The target is a GNAT family acetyltransferase from Bifidobacterium animalis.

Target sequence: MRHTGHHGERTAWWGRNLQKWIPVSSILRRLIVCEREGTIVSSCVCVIIPNLTRGVRPYAFVENVVTRADARGHGYATACLNHAKALAQQAGCYKMMLLTGSHDPKTLDFYRHAGYSSTDKTAFIQWL

Starting minibinder: PPPATITVMPLPSNEEILQKLQQAKRNPKASRKPQILLAVLRLLEETDDDADADDDDARRRRR

This is the structural model for those sequences.
Amino acid sequence: MRHTGHHGERTAWWGRNLQKWIPVSSILRRLIVCEREGTIVSSCVCVIIPNLTRGVRPYAFVENVVTRADARGHGYATACLNHAKALAQQAGCYKMMLLTGSHDPKTLDFYRHAGYSSTDKTAFIQWL
Amino acid sequence: PPPATITVMPLPSNEEILQKLQQAKRNPKASRKPQILLAVLRLLEETDDDADADDDDARRRRR
């Protein structure tokens, strides 16, 4: 019985109320920094990209994931990625994605553990 | 593990980033945000490519 009429029907944004349902009108870039005792130990960038499909919902792209070599293994990058996920959810994103040039199984397992699938889509890269 | 703080800040245009970095270099008392940007850029320069992943468990199992 909850949500009837008030919240569920607001998802009927089609057509006439497009301006009300587009929460992101331009690219947003958010730097996420994990700091311990005044030292930056890990960071990433969450890019929120406007999109025309999936109900005009944005998506997020995560870039520049990095952790200090002497600070790895403590969950700092995971904390950064969790915040990126929260930001993407707050923005109404329908997906998050990232690319890595790493072939290190530890790095790949890290991203899989963080919830990123390496088999759902194919990436094509053209260097310029 | 020691407590860690997450800070989230807008990442402005690359032109504005360069201006903030110059501001941080000229003024030792520059605000915290330009100092954060400088520190992140140094960390990225010290690290190969995208990912020094934060999970050692998979590597320990392989060893």

All structures, and every judgment of whether a change helps, harms or preserves binding, are computed rather than measured.

## Trial 1

What is the verdict on M9D/L44R/A51H/R59Q? Detrimental, by prediction, so the starting design remains the incumbent, the best so far. In the binder's strand, D9 keeps the backbone hydrogen bond to target L31 but loses methionine's packing against it. In the second helix, R44 gives up leucine's fit against target N64 and V66, and the pose shifts. Charged side chains may suit these packing sites poorly.

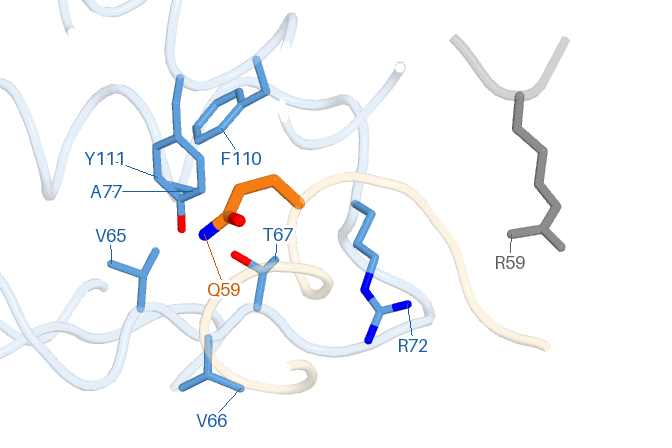
R59Q near target V66, R72 and F110, with the old binder laid onto the new pose, the old side chain gray, the new orange and target residues blue. Throughout, dashed lines are the polar contacts of just the one model drawn; the text counts only contacts that most of the models share.

## Trial 2

Is T5D/I6V/L43G predicted to strengthen or weaken binding? To weaken it. In the incumbent, strand residue I6 rests against target C34, A79 and H83, and helical L43 against target V66 and R68. The variant cannot be placed reliably, so a cost from trimming these hydrophobic side chains is only an inference.

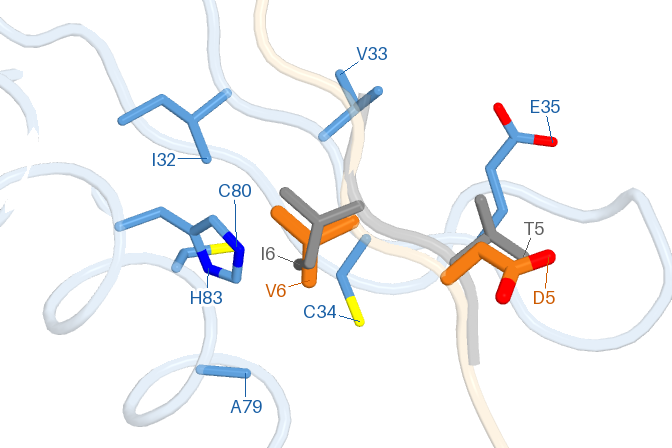
I6V and T5D near target C34, E35, A79 and H83.

## Trial 3

Does A39W/L44S/R62M raise binding? It doesn't; predicted binding falls. The incumbent's second helix sets A39 against target I40 and L44 against target N64 and V66. Tryptophan may crowd the first site and serine underfill the second, but there is no dependable pose to check this against.

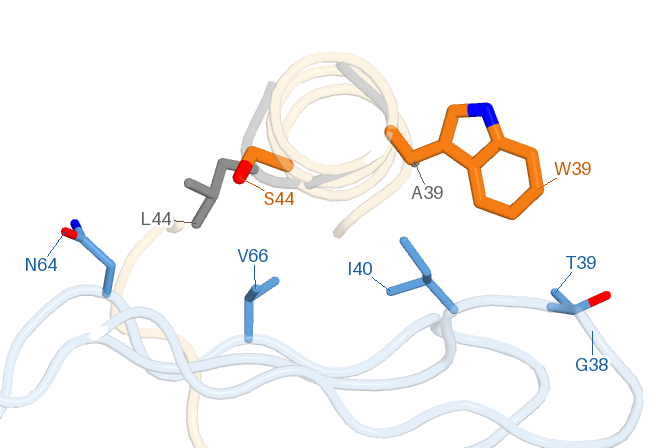
A39W and L44S near target I40, N64 and V66.

## Trial 4

How does A4P/S31G/L44I/E46Q alter the interaction? It leaves the modelled interaction about as strong, and the incumbent stays. In the binder's opening loop, P4 adds target C34 to the existing contact with Y76, while binder I44 keeps target N64 but loses V66. Gains and losses may cancel. Binder positions 31 and 46 make no lasting contact.

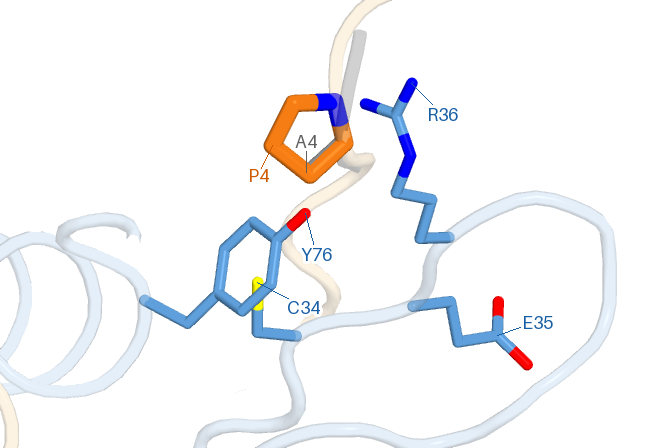
A4P beside target C34 and Y76.

## Trial 5

Relative to the incumbent, would A4P/A51D/A53D be expected to raise or lower binding? Neither, most likely, so it is not kept. Binder P4 again reaches target C34. The pose shifts, and the binder's C-terminal tail loses its packing against target F110 and its salt bridge to target R72, which hints that these tail contacts contribute little.

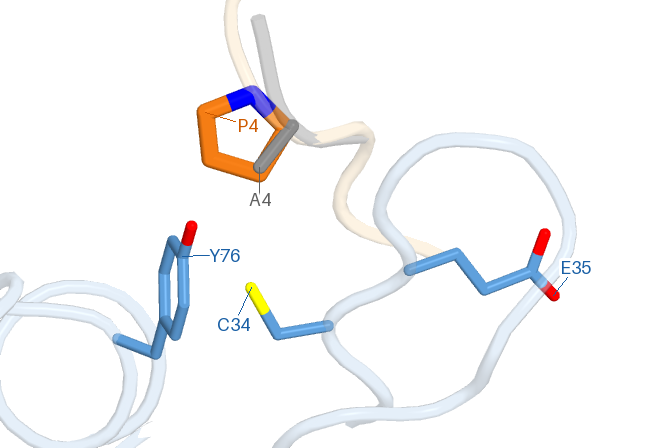
A4P near target C34, E35 and Y76.

## Trial 6

Does P3D/T7I/D55G bind more tightly than the incumbent? Yes, by prediction, and it becomes the new incumbent. Binder D3 forms a salt bridge with target R36, which proline only grazes. Binder I7 keeps the backbone bond to target V33 and lays its larger side chain against target E35. In the tail, G55 gives up target F110. Either gain could matter, but neither is tested alone.

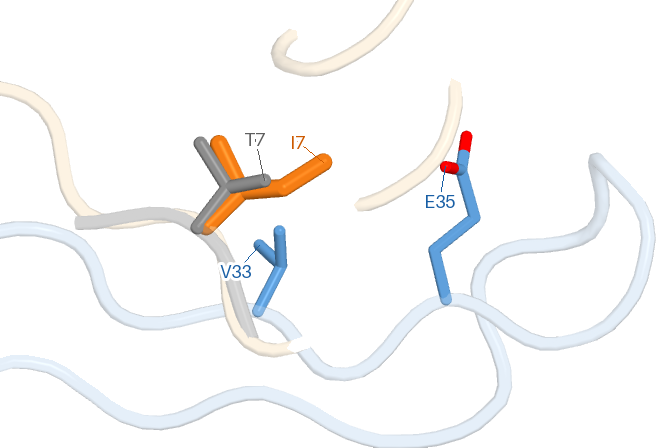
T7I beside target V33 and E35.

## Trial 7

What is the verdict on S13D/L43M/A51G/R59P? Beneficial in the prediction, and all four changes carry forward. The binder's flexible M43 keeps leucine's contacts with target V66 and R68 and extends to I40, V41 and S42. Binder D13, in the loop after the strand, brings a negative charge near target R29, though they scarcely meet. The changed tail residues only brush the target.

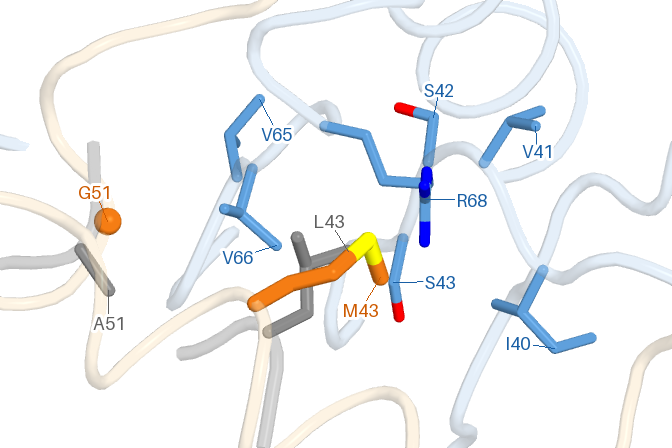
L43M and A51G near target I40, S42, V65, V66 and R68.

## Trial 8

Is Q22A/R42E/E46A/D49G predicted to strengthen or weaken binding? Neither; it stays about the same, and the incumbent holds. The binder's helical positions 22, 42 and 46 have no stable partner before or after, and tail position 49 loses only a glancing touch on target G101. The pose shifts at no evident cost.

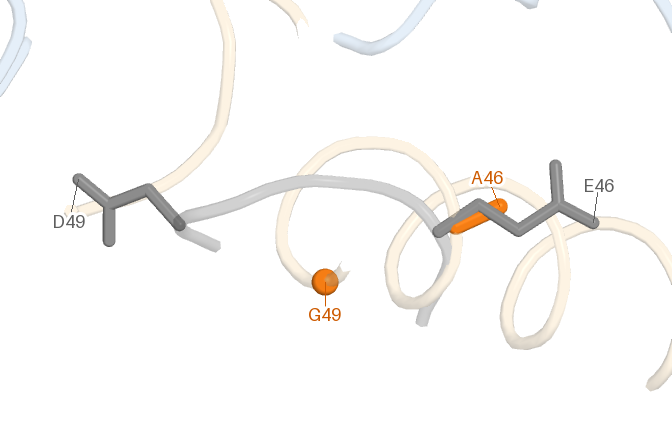
D49G and E46A, with the old binder laid onto the new pose and no target residue close enough to draw.

## Trial 9

Does L11W/L44P/D52S/D54I raise binding? It doesn't; predicted binding drops sharply. Binder P44 loses leucine's packing on target N64 and V66, and proline, lacking a backbone amide hydrogen, may distort the helix. Binder W11 adds contact with target L31, but its neighbor P12 loses a hydrogen bond to target R29. Tail residue S52 also loses aspartate's bond to target T100.

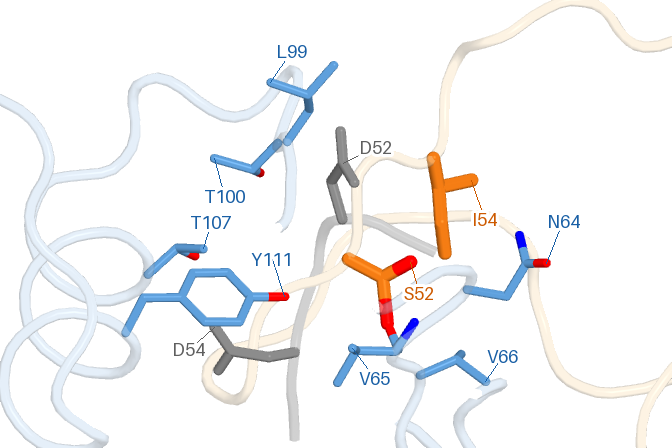
D52S and D54I near target V65, V66, T100 and Y111.

## Trial 10

How does I6V/I7V/D13N/L44I alter the interaction? The computed interaction is diminished. Each valine is a carbon smaller than isoleucine: binder V6 loses target C34 and C80, and V7 keeps its backbone bond but stops packing against target V33 and E35. Binder I44 loses target N64, and N13 removes the charge near target R29. These small losses plausibly add up.

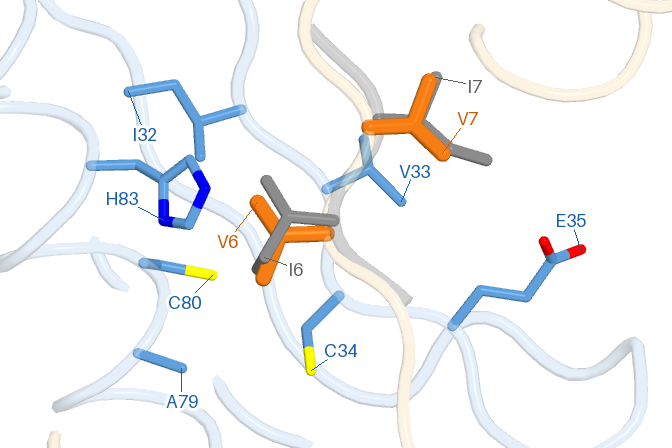
I6V and I7V near target V33, C34, E35 and C80.

## Trial 11

Against the incumbent, would T5M/M9V/L44V/G55N be expected to raise or lower binding? Lower it, most likely. Binder positions 5 and 9 keep their backbone bonds, but V9 no longer packs against target L31, and V44 only skims target V66. Valine seems too short at these sites, and new contacts from tail residue N55 to target V66 and R72 do not compensate.

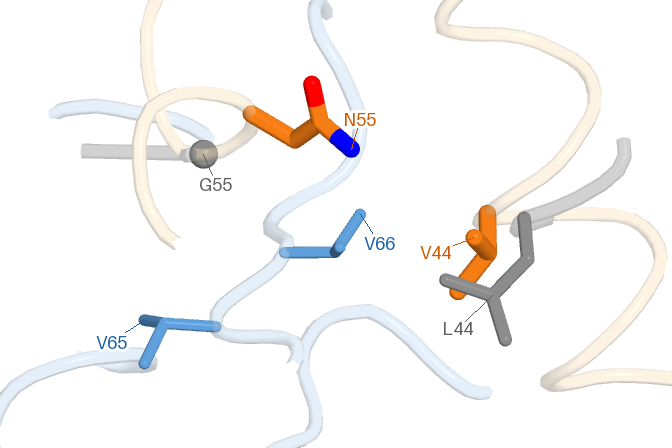
G55N and L44V near target V65 and V66, with the old binder laid onto the new pose.

## Trial 12

Does A4H/D52G/A58W/R60K bind more tightly than the incumbent? No, about as tightly in the model, so it is set aside. The binder's larger H4 adds target C34 and A79, and W58 meets target T107. Meanwhile binder P1 leaves target G75 and Y76, and G52 loses the hydrogen bond to target T100, perhaps an even trade.

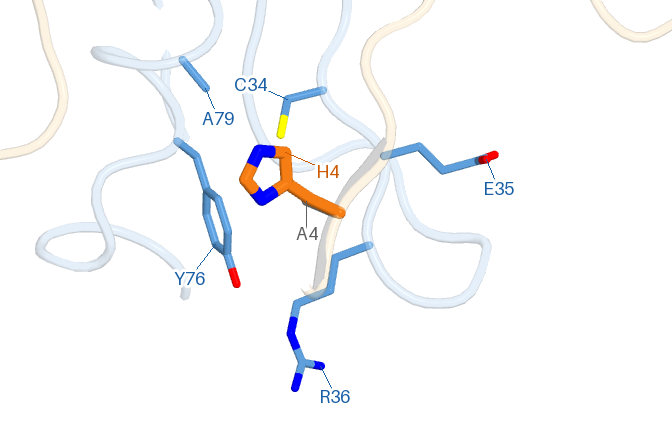
A4H beside target C34, Y76 and A79.

## Trial 13

What is the verdict on P2V/L18R/L41Y/D54S? Beneficial, as computed, making this the incumbent. Binder V2 takes over from P1 against target G75 and Y76, while binder D3 gains a backbone hydrogen bond to target R36 and A4 packs against that arginine. The opening loop may be better seated. Binder R18, Y41 and S54 make no persistent contact, though indirect effects are possible.

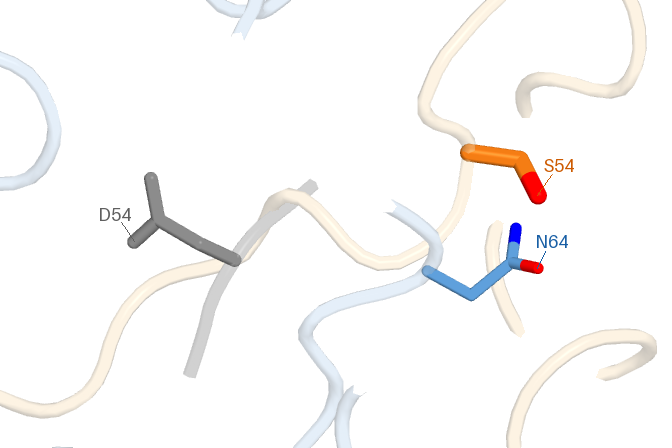
D54S near target N64, with the old binder laid onto the new pose.

## Trial 14

Is P34A/D49G/R60P predicted to strengthen or weaken binding? Neither, and the incumbent remains. Binder position 34, in the second helix, stays off the interface, and positions 49 and 60 at most graze it. Tail residue D56 gains contacts with target G75 and A77 without apparent benefit.

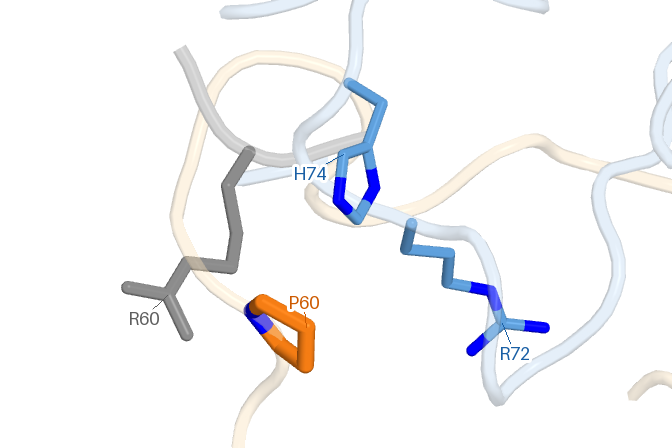
R60P near target R72 and H74, with the old binder laid onto the new pose.

## Trial 15

Does V8A/M43E/L44Y/R60K raise binding? It doesn't; it lowers predicted binding greatly. In the binder's strand, A8 loses valine's packing against target R30 and H83. Binder E43 loses target I40, V41 and S42, a largely nonpolar patch that probably disfavors a carboxylate. Binder Y44 retains leucine's partners and adds a hydrogen bond to the backbone of target N64, without rescuing the variant.

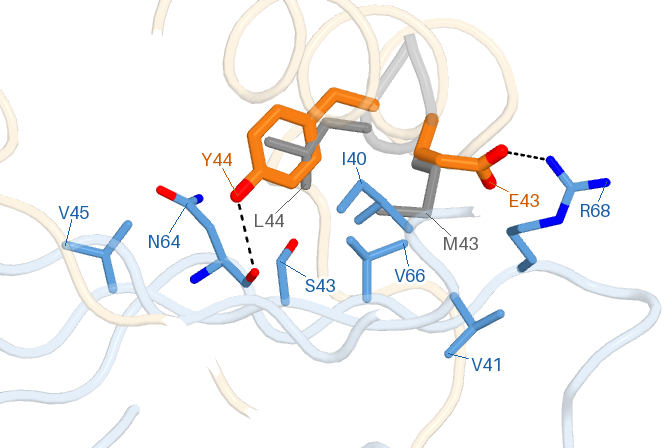
M43E and L44Y near target I40, V41, N64, V66 and R68.

## Trial 16

How does V8A/V40P/R61K alter the interaction? The modelled interaction is greatly diminished. Binder A8 again loses its hold on target R30 and H83. Binder P40 still meets target L31 and S43, but a proline within the helix may destabilize it. V8A now appears in two steep declines, which casts suspicion on it without isolating it.

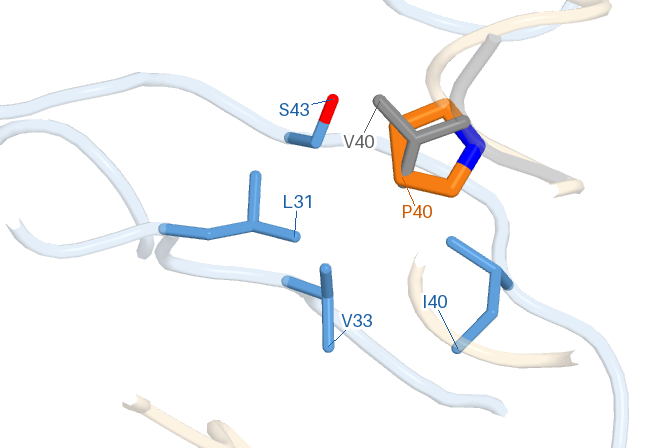
V40P beside target L31 and S43.

## Trial 17

Relative to the incumbent, would M43L/G51A/A53G/P59R be expected to raise or lower binding? Neither; binding likely stays level, and nothing is adopted. Binder L43 retreats to target V66 and R68, while binder T47 regains target V66. Three changes from trial 7 are undone here, so methionine's wider reach appears dispensable.

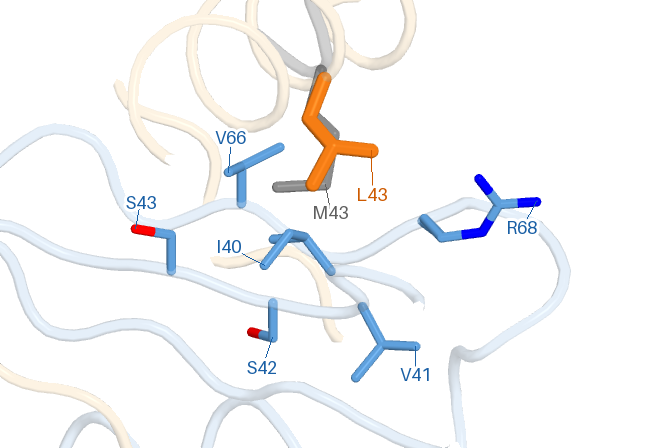
M43L near target I40, V41, S42, V66 and R68.

## Trial 18

Does Q19R/M43I/D49G bind more tightly than the incumbent? No, it is predicted to bind about equally and is not retained. Binder I43 covers target I40, V66 and R68 but not V41 or S42, while binder R19 and G49 have no regular partner. Position 43 seems to accept several sizeable hydrophobic side chains.

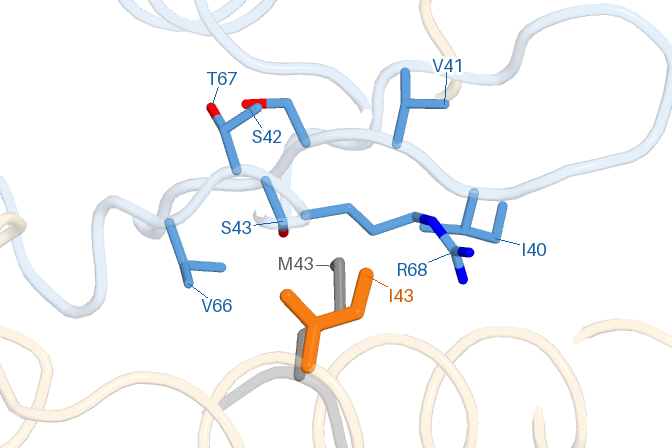
M43I near target I40, V66 and R68.

## Trial 19

What is the verdict on V2P/N14Q/G55A? Neutral, by prediction, so the incumbent stands. Binder P2 releases target G75 and Y76, but P1 steps in; binder Q14 and A55 make little or no contact. The contacts with target R36 gained in trial 13 vanish, so the visible contacts do not fully explain that earlier improvement.

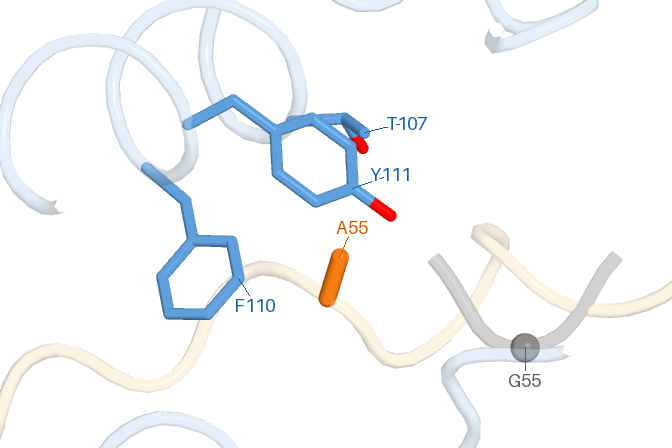
G55A near target T107, F110 and Y111, with the old binder laid onto the new pose.

## What the predictions favor

The best design comes from trial 13. It carries P3D/T7I/D55G, S13D/L43M/A51G/R59P and P2V/L18R/L41Y/D54S, and is predicted to bind far better than the start, with a confidently modelled interface.

Final sequence: PVDATIIVMPLPDNEEIRQKLQQAKRNPKASRKPQILLAVYRMLEETDDDGDASGDDAPRRRR

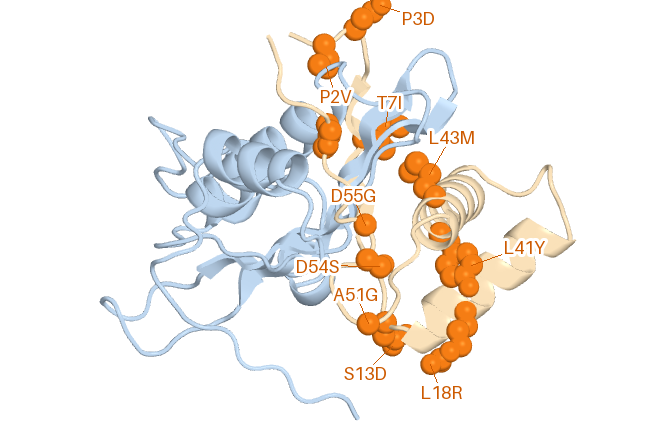
The whole final complex, with the target pale blue, the binder pale orange and side chains that differ from the start as orange spheres.

Because changes always come in groups, preferences at single positions are inferences. The predictions favor a binder whose positions 5, 7, 9 and 11 pair backbone to backbone with target E35, V33, L31 and R29. This stretch also wants substantial hydrophobic side chains: I6 against target C34, A79, C80 and H83, I7 against target E35, V8 against target R30 and H83, and M9 against target L31. Ahead of it, the favored loop offers an acidic D3 to target R36 and a nonpolar residue to target G75 and Y76.

On the binder's second helix, R32 pairs with target E35, while nonpolar I36, A39 and V40 cover target V33, I40 and L31. Position 43 suits methionine, leucine or isoleucine against target V66 and R68, and leucine is the safest choice at 44, against target N64 and V66. Tail contacts often come and go with little effect. The predictions disfavor shrinking the strand's hydrophobic residues, placing charge at binder positions 9, 43 or 44, and putting proline at 40 or 44.